Client: The target is an unannotated protein from Actinomycetes, possibly just one domain of it.

Target sequence: MTWPRVDGMRSLELGSPGEMRARLNGLVIEGRKRATAGLVEEYEQEGEAFEHVGERLVLLHDDGTPAGTVEVTSVELTTFGEVPWEFAQSEGEGHRDLEHWREGHRRFWASEGREVHDDTSLLMIGIRYVG

Starting minibinder: MSEEEKIIKRLEELYEKRKKAGPDVRKPPSSKEARKRLKEALRELFSKEEREKAKEAIRKKLEELRQASAEKEPSPEESELFLALNYYAILLNE

Predicted structure:
Amino acid sequence: MTWPRVDGMRSLELGSPGEMRARLNGLVIEGRKRATAGLVEEYEQEGEAFEHVGERLVLLHDDGTPAGTVEVTSVELTTFGEVPWEFAQSEGEGHRDLEHWREGHRRFWASEGREVHDDTSLLMIGIRYVG
Amino acid sequence: MSEEEKIIKRLEELYEKRKKAGPDVRKPPSSKEARKRLKEALRELFSKEEREKAKEAIRKKLEELRQASAEKEPSPEESELFLALNYYAILLNE
Repeated sequence: MTWPRVDGMRSLELGSPGEMRARLNGLVIEGRKRATAGLVEEYEQEGEAFEHVGERLVLLHDDGTPAGTVEVTSVELTTFGEVPWEFAQSEGEGHRDLEHWREGHRRFWASEGREVHDDTSLLMIGIRYVG
Repeated sequence: MSEEEKIIKRLEELYEKRKKAGPDVRKPPSSKEARKRLKEALRELFSKEEREKAKEAIRKKLEELRQASAEKEPSPEESELFLALNYYAILLNE
């Protein structure tokens, strides 16, 4: 077990630390970012269960302090190659099209040392800022 | 045996049946058709009314396994079951 709990809630650390995390946190708080994706291999490696609908998660700043709380609105299993454009749009990150989303996410996960292929399993998680 | 224990036993039996049939049960189903088939199998085990109870039983079992893993490294079999129960819970969603 390695993901922090705050007030009994599992944490949510978006993107890379620094400007990216601050921007993504801001998008969640503004209601523009309504989804996020996680690699199933990361849940397995960390010994973490998938999120569930209705679960509350604490959004974290870089220093581990709370930026706010989200509620999980949906959870769906898919593969990287099957992510629909609608999901990419719901992430609210401003991608031009699905290929732009794929290229950006492939680069992001590679920067964390994770190779992603079309058949790589991922979890699509709907979220809503609740305070 | 409690209702929750009966639910988990049925899911473990599905896991073992799938393991014998040859698919690599250590990974989530990687194709849309494989996910659809597993979802259908789960829906044969649990009626629409039973699905919420099944998901709750899985959550409790997963938390149990997570807490146990903090005290002792899980066996490969325990890790495989943990992952399988995770994706079974997702595929029971409506």

Consultant: All structures and outcomes here are computed predictions, with no experimental check behind them.

Client: The binder's N86, in helix 4, rests against target A49 and F50 and hydrogen-bonds to the F50 backbone. Would the N86S variant bind more weakly than the starting baseline, or more strongly?

Consultant: Far more weakly, by prediction. No reliable binding arrangement emerges. Serine can form hydrogen bonds, but it is shorter than asparagine and may not reach the backbone of this target loop.

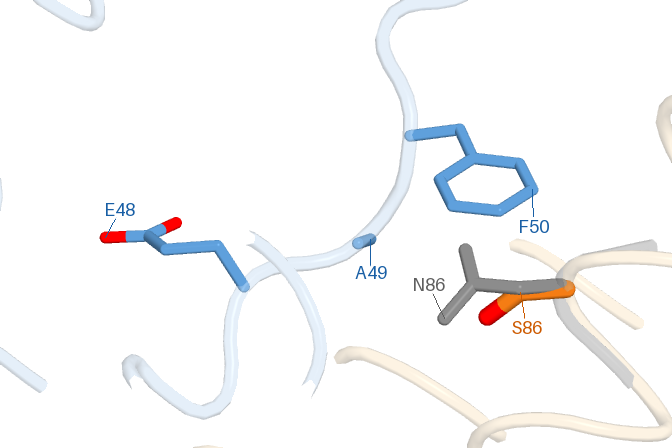
N86S overlaid on the baseline's pose near target E48, A49 and F50, with the old side chain gray, the new one orange and target residues blue. Here and below, any dashes link polar atoms that lie close in one sampled model; a bond that most other predictions lack is treated as absent in the text.

Client: L83, also in helix 4, lies against target E44. Is the L83F variant a stronger binder than the baseline?

Consultant: No, it is predicted to be much weaker. The new ring meets target F50, while binder I90 loses contact with target E76 and L123. The extra bulk may disturb how the rest of the helix sits.

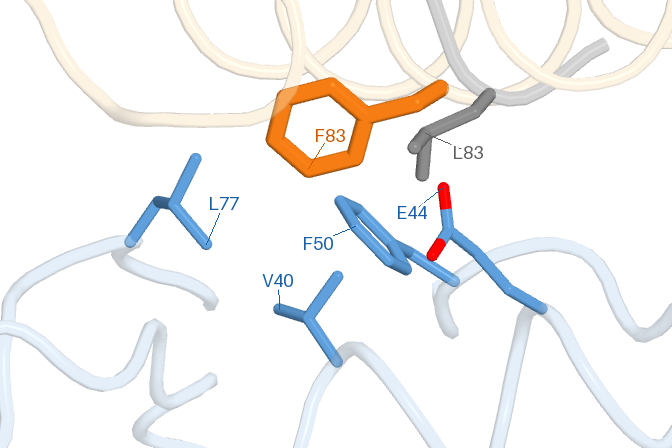
L83F with target V40, E44, F50 and L77.

Client: R66, in binder helix 3, touches target M1 and sits near the like-charged target R5. Quick sanity check on R66G: gain, loss, or wash?

Consultant: A large predicted loss. The binder shifts, and the glycine only grazes target G47. Binder P28 leaves target S121, R35 loses its salt bridge to target E82, and R59 stops packing against target H52. Any relief from charge repulsion seems outweighed by the missing side chain, or by glycine's tendency to destabilize helices.

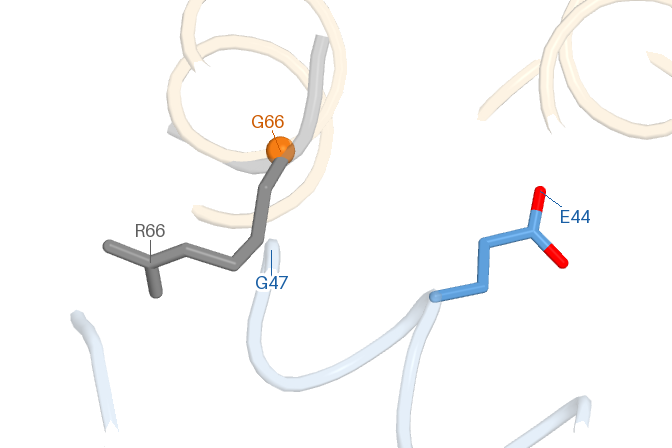
R66G near target E44 and G47, with the old binder overlaid on the new pose.

Client: I90, in helix 4, nestles among target F50, V75, E76, L77 and L123. Would you expect I90V to help the binder engage?

Consultant: Yes, it is predicted to help a great deal, and this variant becomes the baseline. Valine keeps those contacts except the one with L123. It is still branched and hydrophobic but a carbon smaller, which may let the helix settle more comfortably on this largely nonpolar patch.

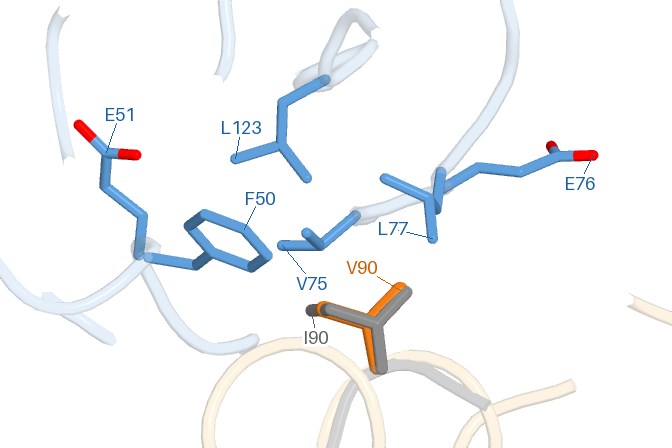
I90V with target F50, V75, E76, L77 and L123.

Client: With V90 in place, binder N86 still contacts target A49 and F50 and bonds to the F50 backbone. Is binding better after N86E, or not?

Consultant: Not. The prediction is far worse, with no dependable pose. Glutamate is longer, cannot donate a hydrogen bond as an amide does, and brings negative charge near target E48. Any of these could be responsible.

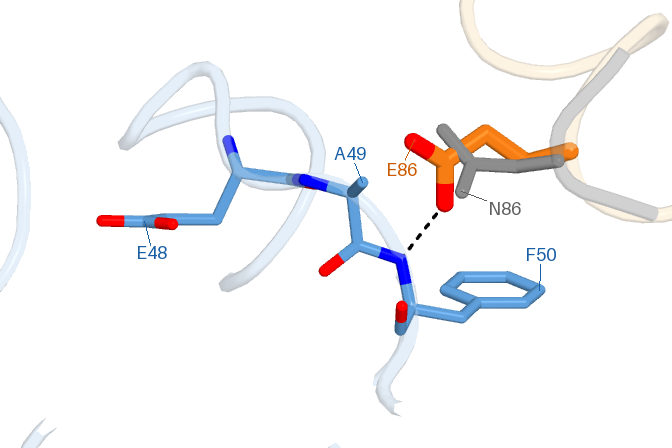
N86E with target E48, A49 and F50.

Client: In this baseline, Y87 in helix 4 only brushes target F50 and L77. How does the Y87E variant compare in affinity?

Consultant: Its predicted affinity closely matches the baseline's, so Y87 stays. The binder adopts a different pose, with the glutamate just skimming target E44. The tyrosine seems dispensable, though the altered pose makes the comparison harder to interpret.

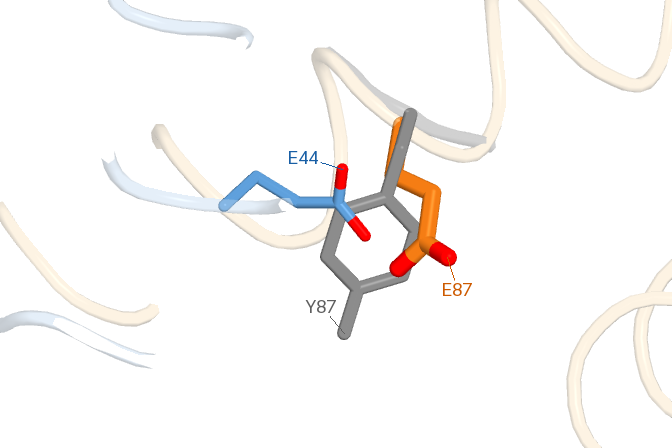
Y87E near target E44, with the old binder overlaid on the new pose.

Client: Back to binder N86, with its packing against target A49 and F50 and its backbone hydrogen bond. Would N86I bind more weakly or more strongly?

Consultant: Much more weakly, most likely, and the prediction settles on no clear pose. Isoleucine offers nonpolar surface, but its side chain cannot hydrogen-bond. Together with serine and glutamate, it suggests the site needs both asparagine's length and its amide.

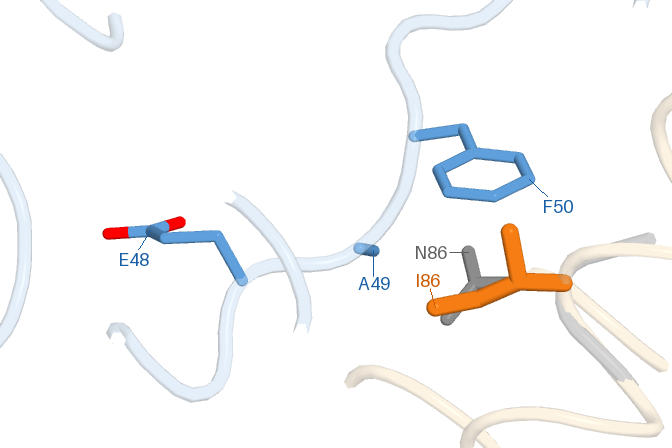
N86I overlaid on the baseline's pose near target E48, A49 and F50.

Client: R59, in helix 3, leans on target H52. Is the R59M variant a stronger binder than the baseline?

Consultant: No, the prediction is weaker. Methionine still lies against H52, so the contacts alone don't explain the drop. Possibly this spot prefers a side chain with a polar end.

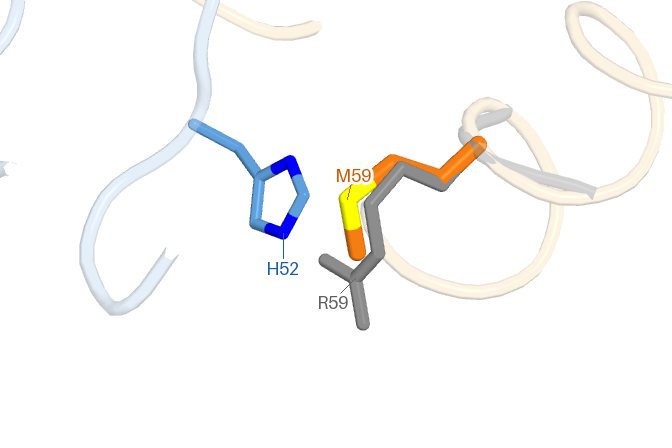
R59M with target H52.

Client: The binder's F82, in helix 4, covers target G47, E48 and A49. F82L: gain, loss, or wash?

Consultant: A heavy predicted loss, leaving no trustworthy pose. Glycine and alanine leave the loop's backbone accessible, and a broad, flat ring can lie along it. Leucine is hydrophobic too, but probably has the wrong shape.

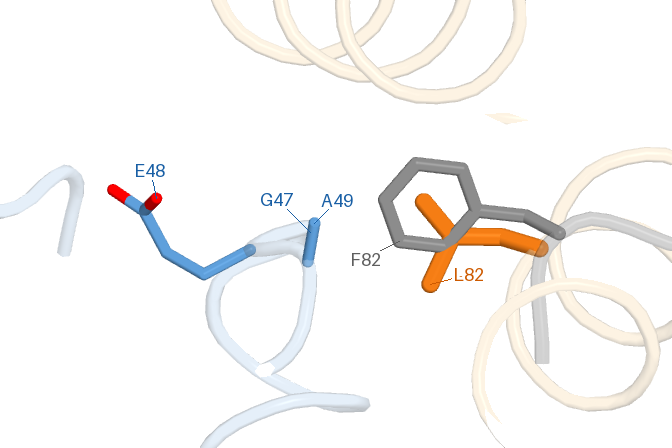
F82L with target G47, E48 and A49.

Client: Binder V90 sits against target F50, V75, E76 and L77. Would you expect V90M to help engagement?

Consultant: No, it is predicted to hinder it badly. Methionine keeps those contacts and reaches target L123, as isoleucine does. Binder Y87 now presses on target F50 and L77, while binder R35 loses L77. Both larger residues fare worse than valine, which suggests limited room here, however attractive the extra contacts look.

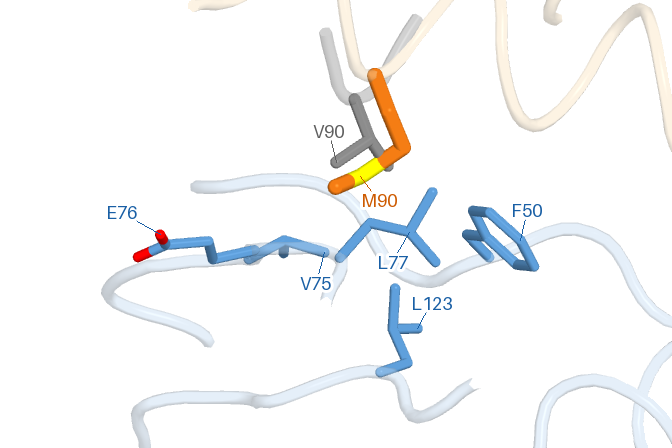
V90M with target F50, V75, E76, L77 and L123.

Client: N93, in the loop at the binder's C-terminal end, has only glancing contact with target V53 and V75. Is binding better after N93Q, or not?

Consultant: Not. Predicted binding is worse. The longer amide makes the same faint contacts, and binder Y87 comes to rest on target F50. Neither observation accounts for the decline.

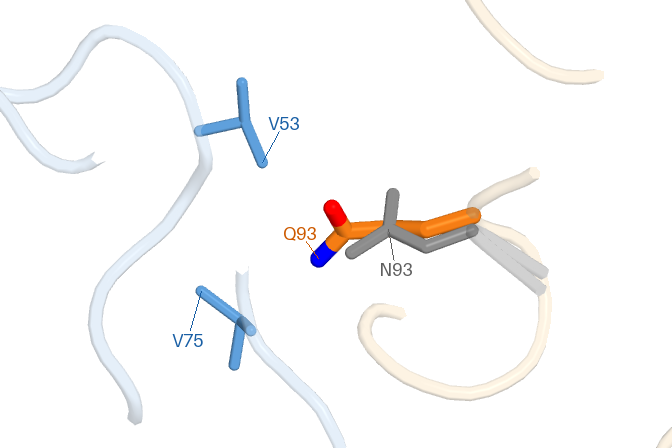
N93Q with target V53 and V75.

Client: Y15, in binder helix 1, has no sustained contact with the target. How does Y15F compare with the baseline in affinity?

Consultant: It falls far short in the prediction. Phenylalanine makes no lasting contact either, yet the pose moves. Binder L83 gains target E44, but R35 loses its salt bridge to target E82, and V90 slips off target V75 and E76. The effect is presumably indirect: the tyrosine hydroxyl may help hold the binder's own shape.

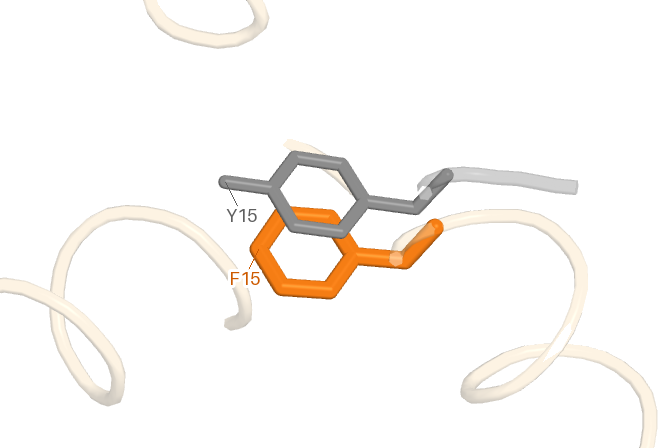
Y15F, with no target residue close enough to be drawn.

Client: Returning to binder R59 and its contact with target H52, would R59H bind more weakly or more strongly?

Consultant: Probably neither; the two are predicted to be roughly equal, so R59 stays. Histidine keeps the H52 contact. Elsewhere, binder P29 meets target L77, and binder N93 hydrogen-bonds to the backbone of target V75. Histidine holding level where methionine falls back fits a preference for polar, nitrogen-bearing side chains.

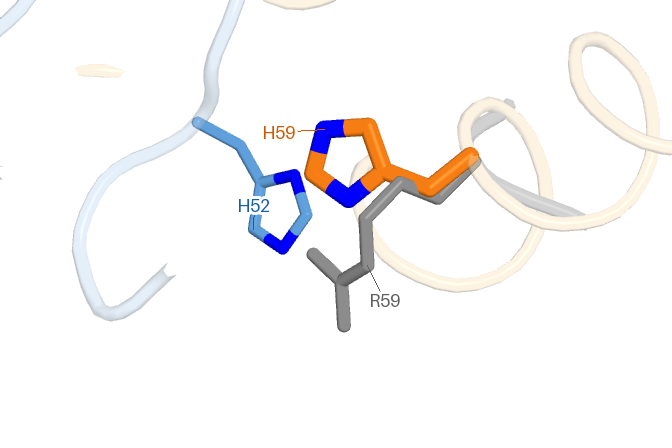
R59H with target H52.

Client: Binder Y87 is still only lightly in touch with target F50 and L77. Is Y87W a stronger binder?

Consultant: No, it is predicted to be equivalent, and the baseline stands. Tryptophan packs against target F50, binder L83 picks up target E44, and binder N93 bonds to the target V75 backbone, all without net benefit. Since glutamate and tryptophan both come out level, position 87 appears to contribute little.

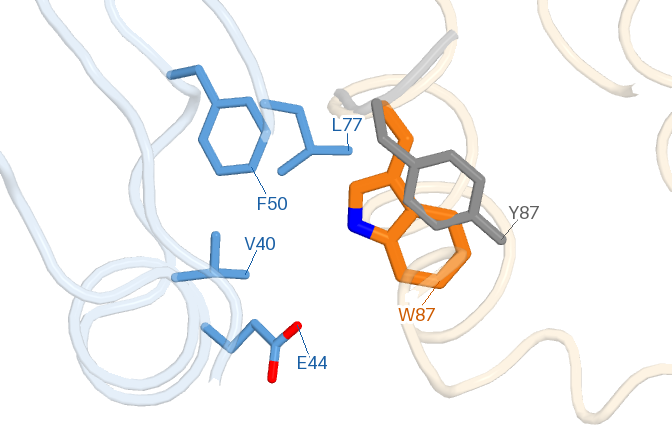
Y87W with target V40, E44, F50 and L77.

Client: R35, in binder helix 2, lies along target L77 and T78 and forms a salt bridge with target E82. R35V: gain, loss, or wash?

Consultant: A predicted loss. Valine keeps no consistent contact with the target, although binder Y87 now rests on target V40, F50 and L77. Arginine probably suits this position because its long stem packs along the target strand while its charged tip reaches the glutamate.

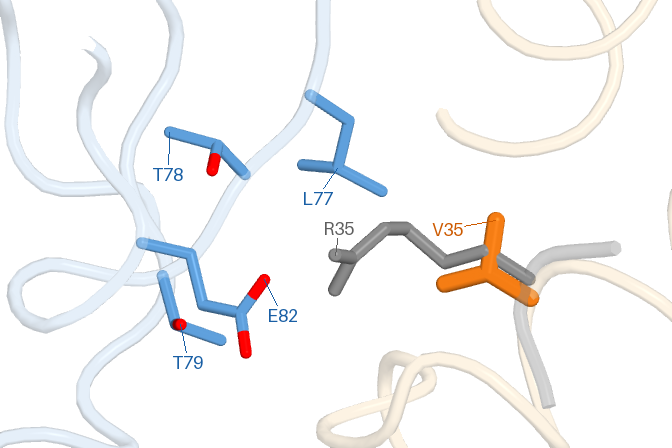
R35V with target L77, T78, T79 and E82.

Client: Consider binder F82 again, over target G47, E48 and A49. Would you expect F82H to help engagement?

Consultant: No, it should hinder it severely, and no convincing pose is predicted. Histidine is a flat ring, but a smaller and more polar one, so flatness alone seems insufficient.

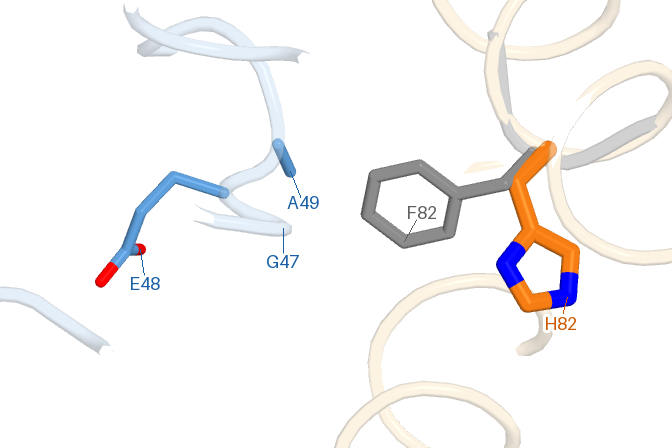
F82H overlaid on the baseline's pose near target G47, E48 and A49.

Client: And with the same phenylalanine on that G47 to A49 loop, is binding better after F82V, or not?

Consultant: Not. It is predicted to be far worse. Valine fails to stay in contact with the target, and a new hydrogen bond from the backbone of binder K32 to target E82 does not compensate. Taken with leucine and histidine, this points to a need for a ring that is both large and nonpolar.

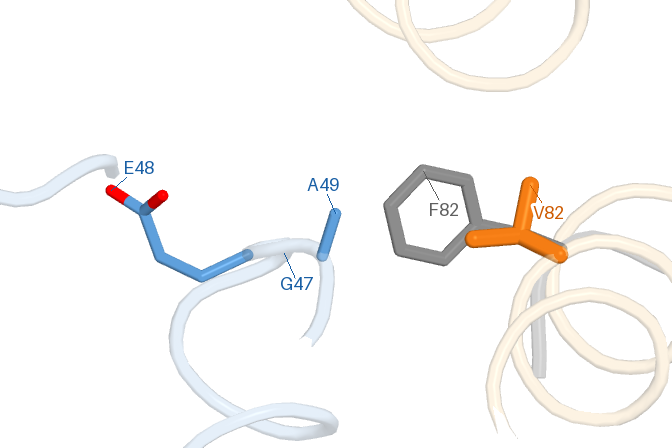
F82V with target G47, E48 and A49.

Client: Binder L83 now only skims target V40, E44 and F50. How does L83A compare with the baseline in affinity?

Consultant: Its predicted affinity is far lower, with no well-defined pose. Such light contacts hardly explain that. Leucine may fill space that supports helix 4 against the target or the binder's own core, with alanine too small and phenylalanine, in the earlier background, too bulky.

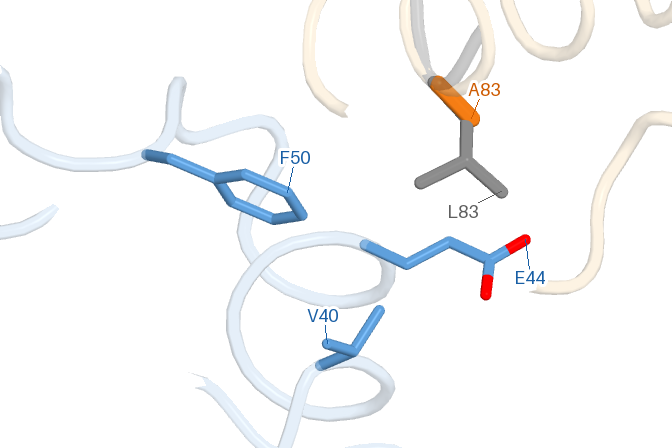
L83A overlaid on the baseline's pose near target V40, E44 and F50.

Client: S30, in a binder loop, makes only slight contact with target T79. Would S30K bind more weakly or more strongly?

Consultant: More strongly, according to the prediction, and it becomes the baseline. Lysine lies against target D119 and forms a salt bridge with it. Its length and positive charge probably let it use an acidic loop residue that serine cannot reach.

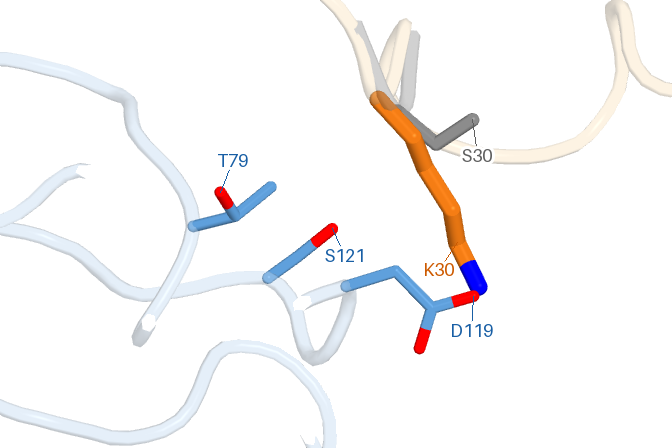
S30K with target T79, D119 and S121.

Client: Which design comes out best overall?

Consultant: The one carrying I90V+S30K. It is predicted to bind far better than the starting design, and its interface is modelled with confidence.

Final sequence: MSEEEKIIKRLEELYEKRKKAGPDVRKPPKSKEARKRLKEALRELFSKEEREKAKEAIRKKLEELRQASAEKEPSPEESELFLALNYYAVLLNE

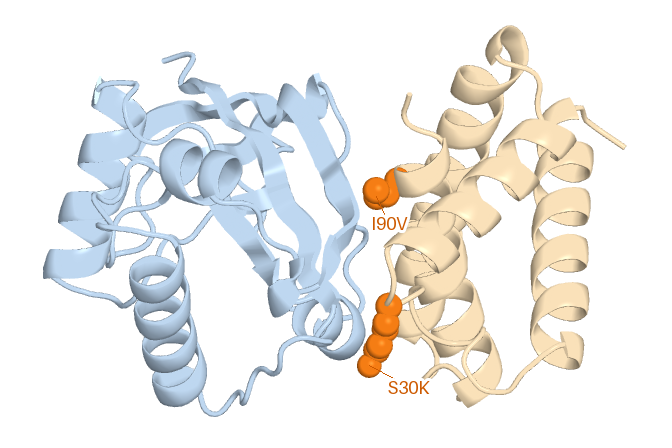
The whole final complex, with the target pale blue, the binder pale orange and the side chains changed by I90V+S30K as orange spheres.

Client: So what does this target want from a binder?

Consultant: The predictions favor a closely fitted helix 4 against the target's G47 to F50 loop and V75 to L77 strand. That means phenylalanine at binder position 82 to cover the loop, asparagine at 86 to bond to the F50 backbone, a medium-sized leucine at 83 beside F50, and a compact valine at 90.

Around that core, they favor long, positive side chains that reach target acids: K30 for D119 and R35 for E82. Binder position 59 takes arginine or histidine against target H52. R66 is worth keeping over glycine despite the nearby target R5, as are N93 over glutamine and, away from the interface, Y15 over phenylalanine. Binder P28 rests on target V40, L77 and S121, and L62 on target A49, but no variant tests either. Position 87 looks tolerant.

The predictions argue against replacing binder F82 or N86, resizing L83, enlarging V90 or stripping away R35's reach and charge. They also discourage adding bulk merely to make more contacts, because on this surface fit seems to matter more.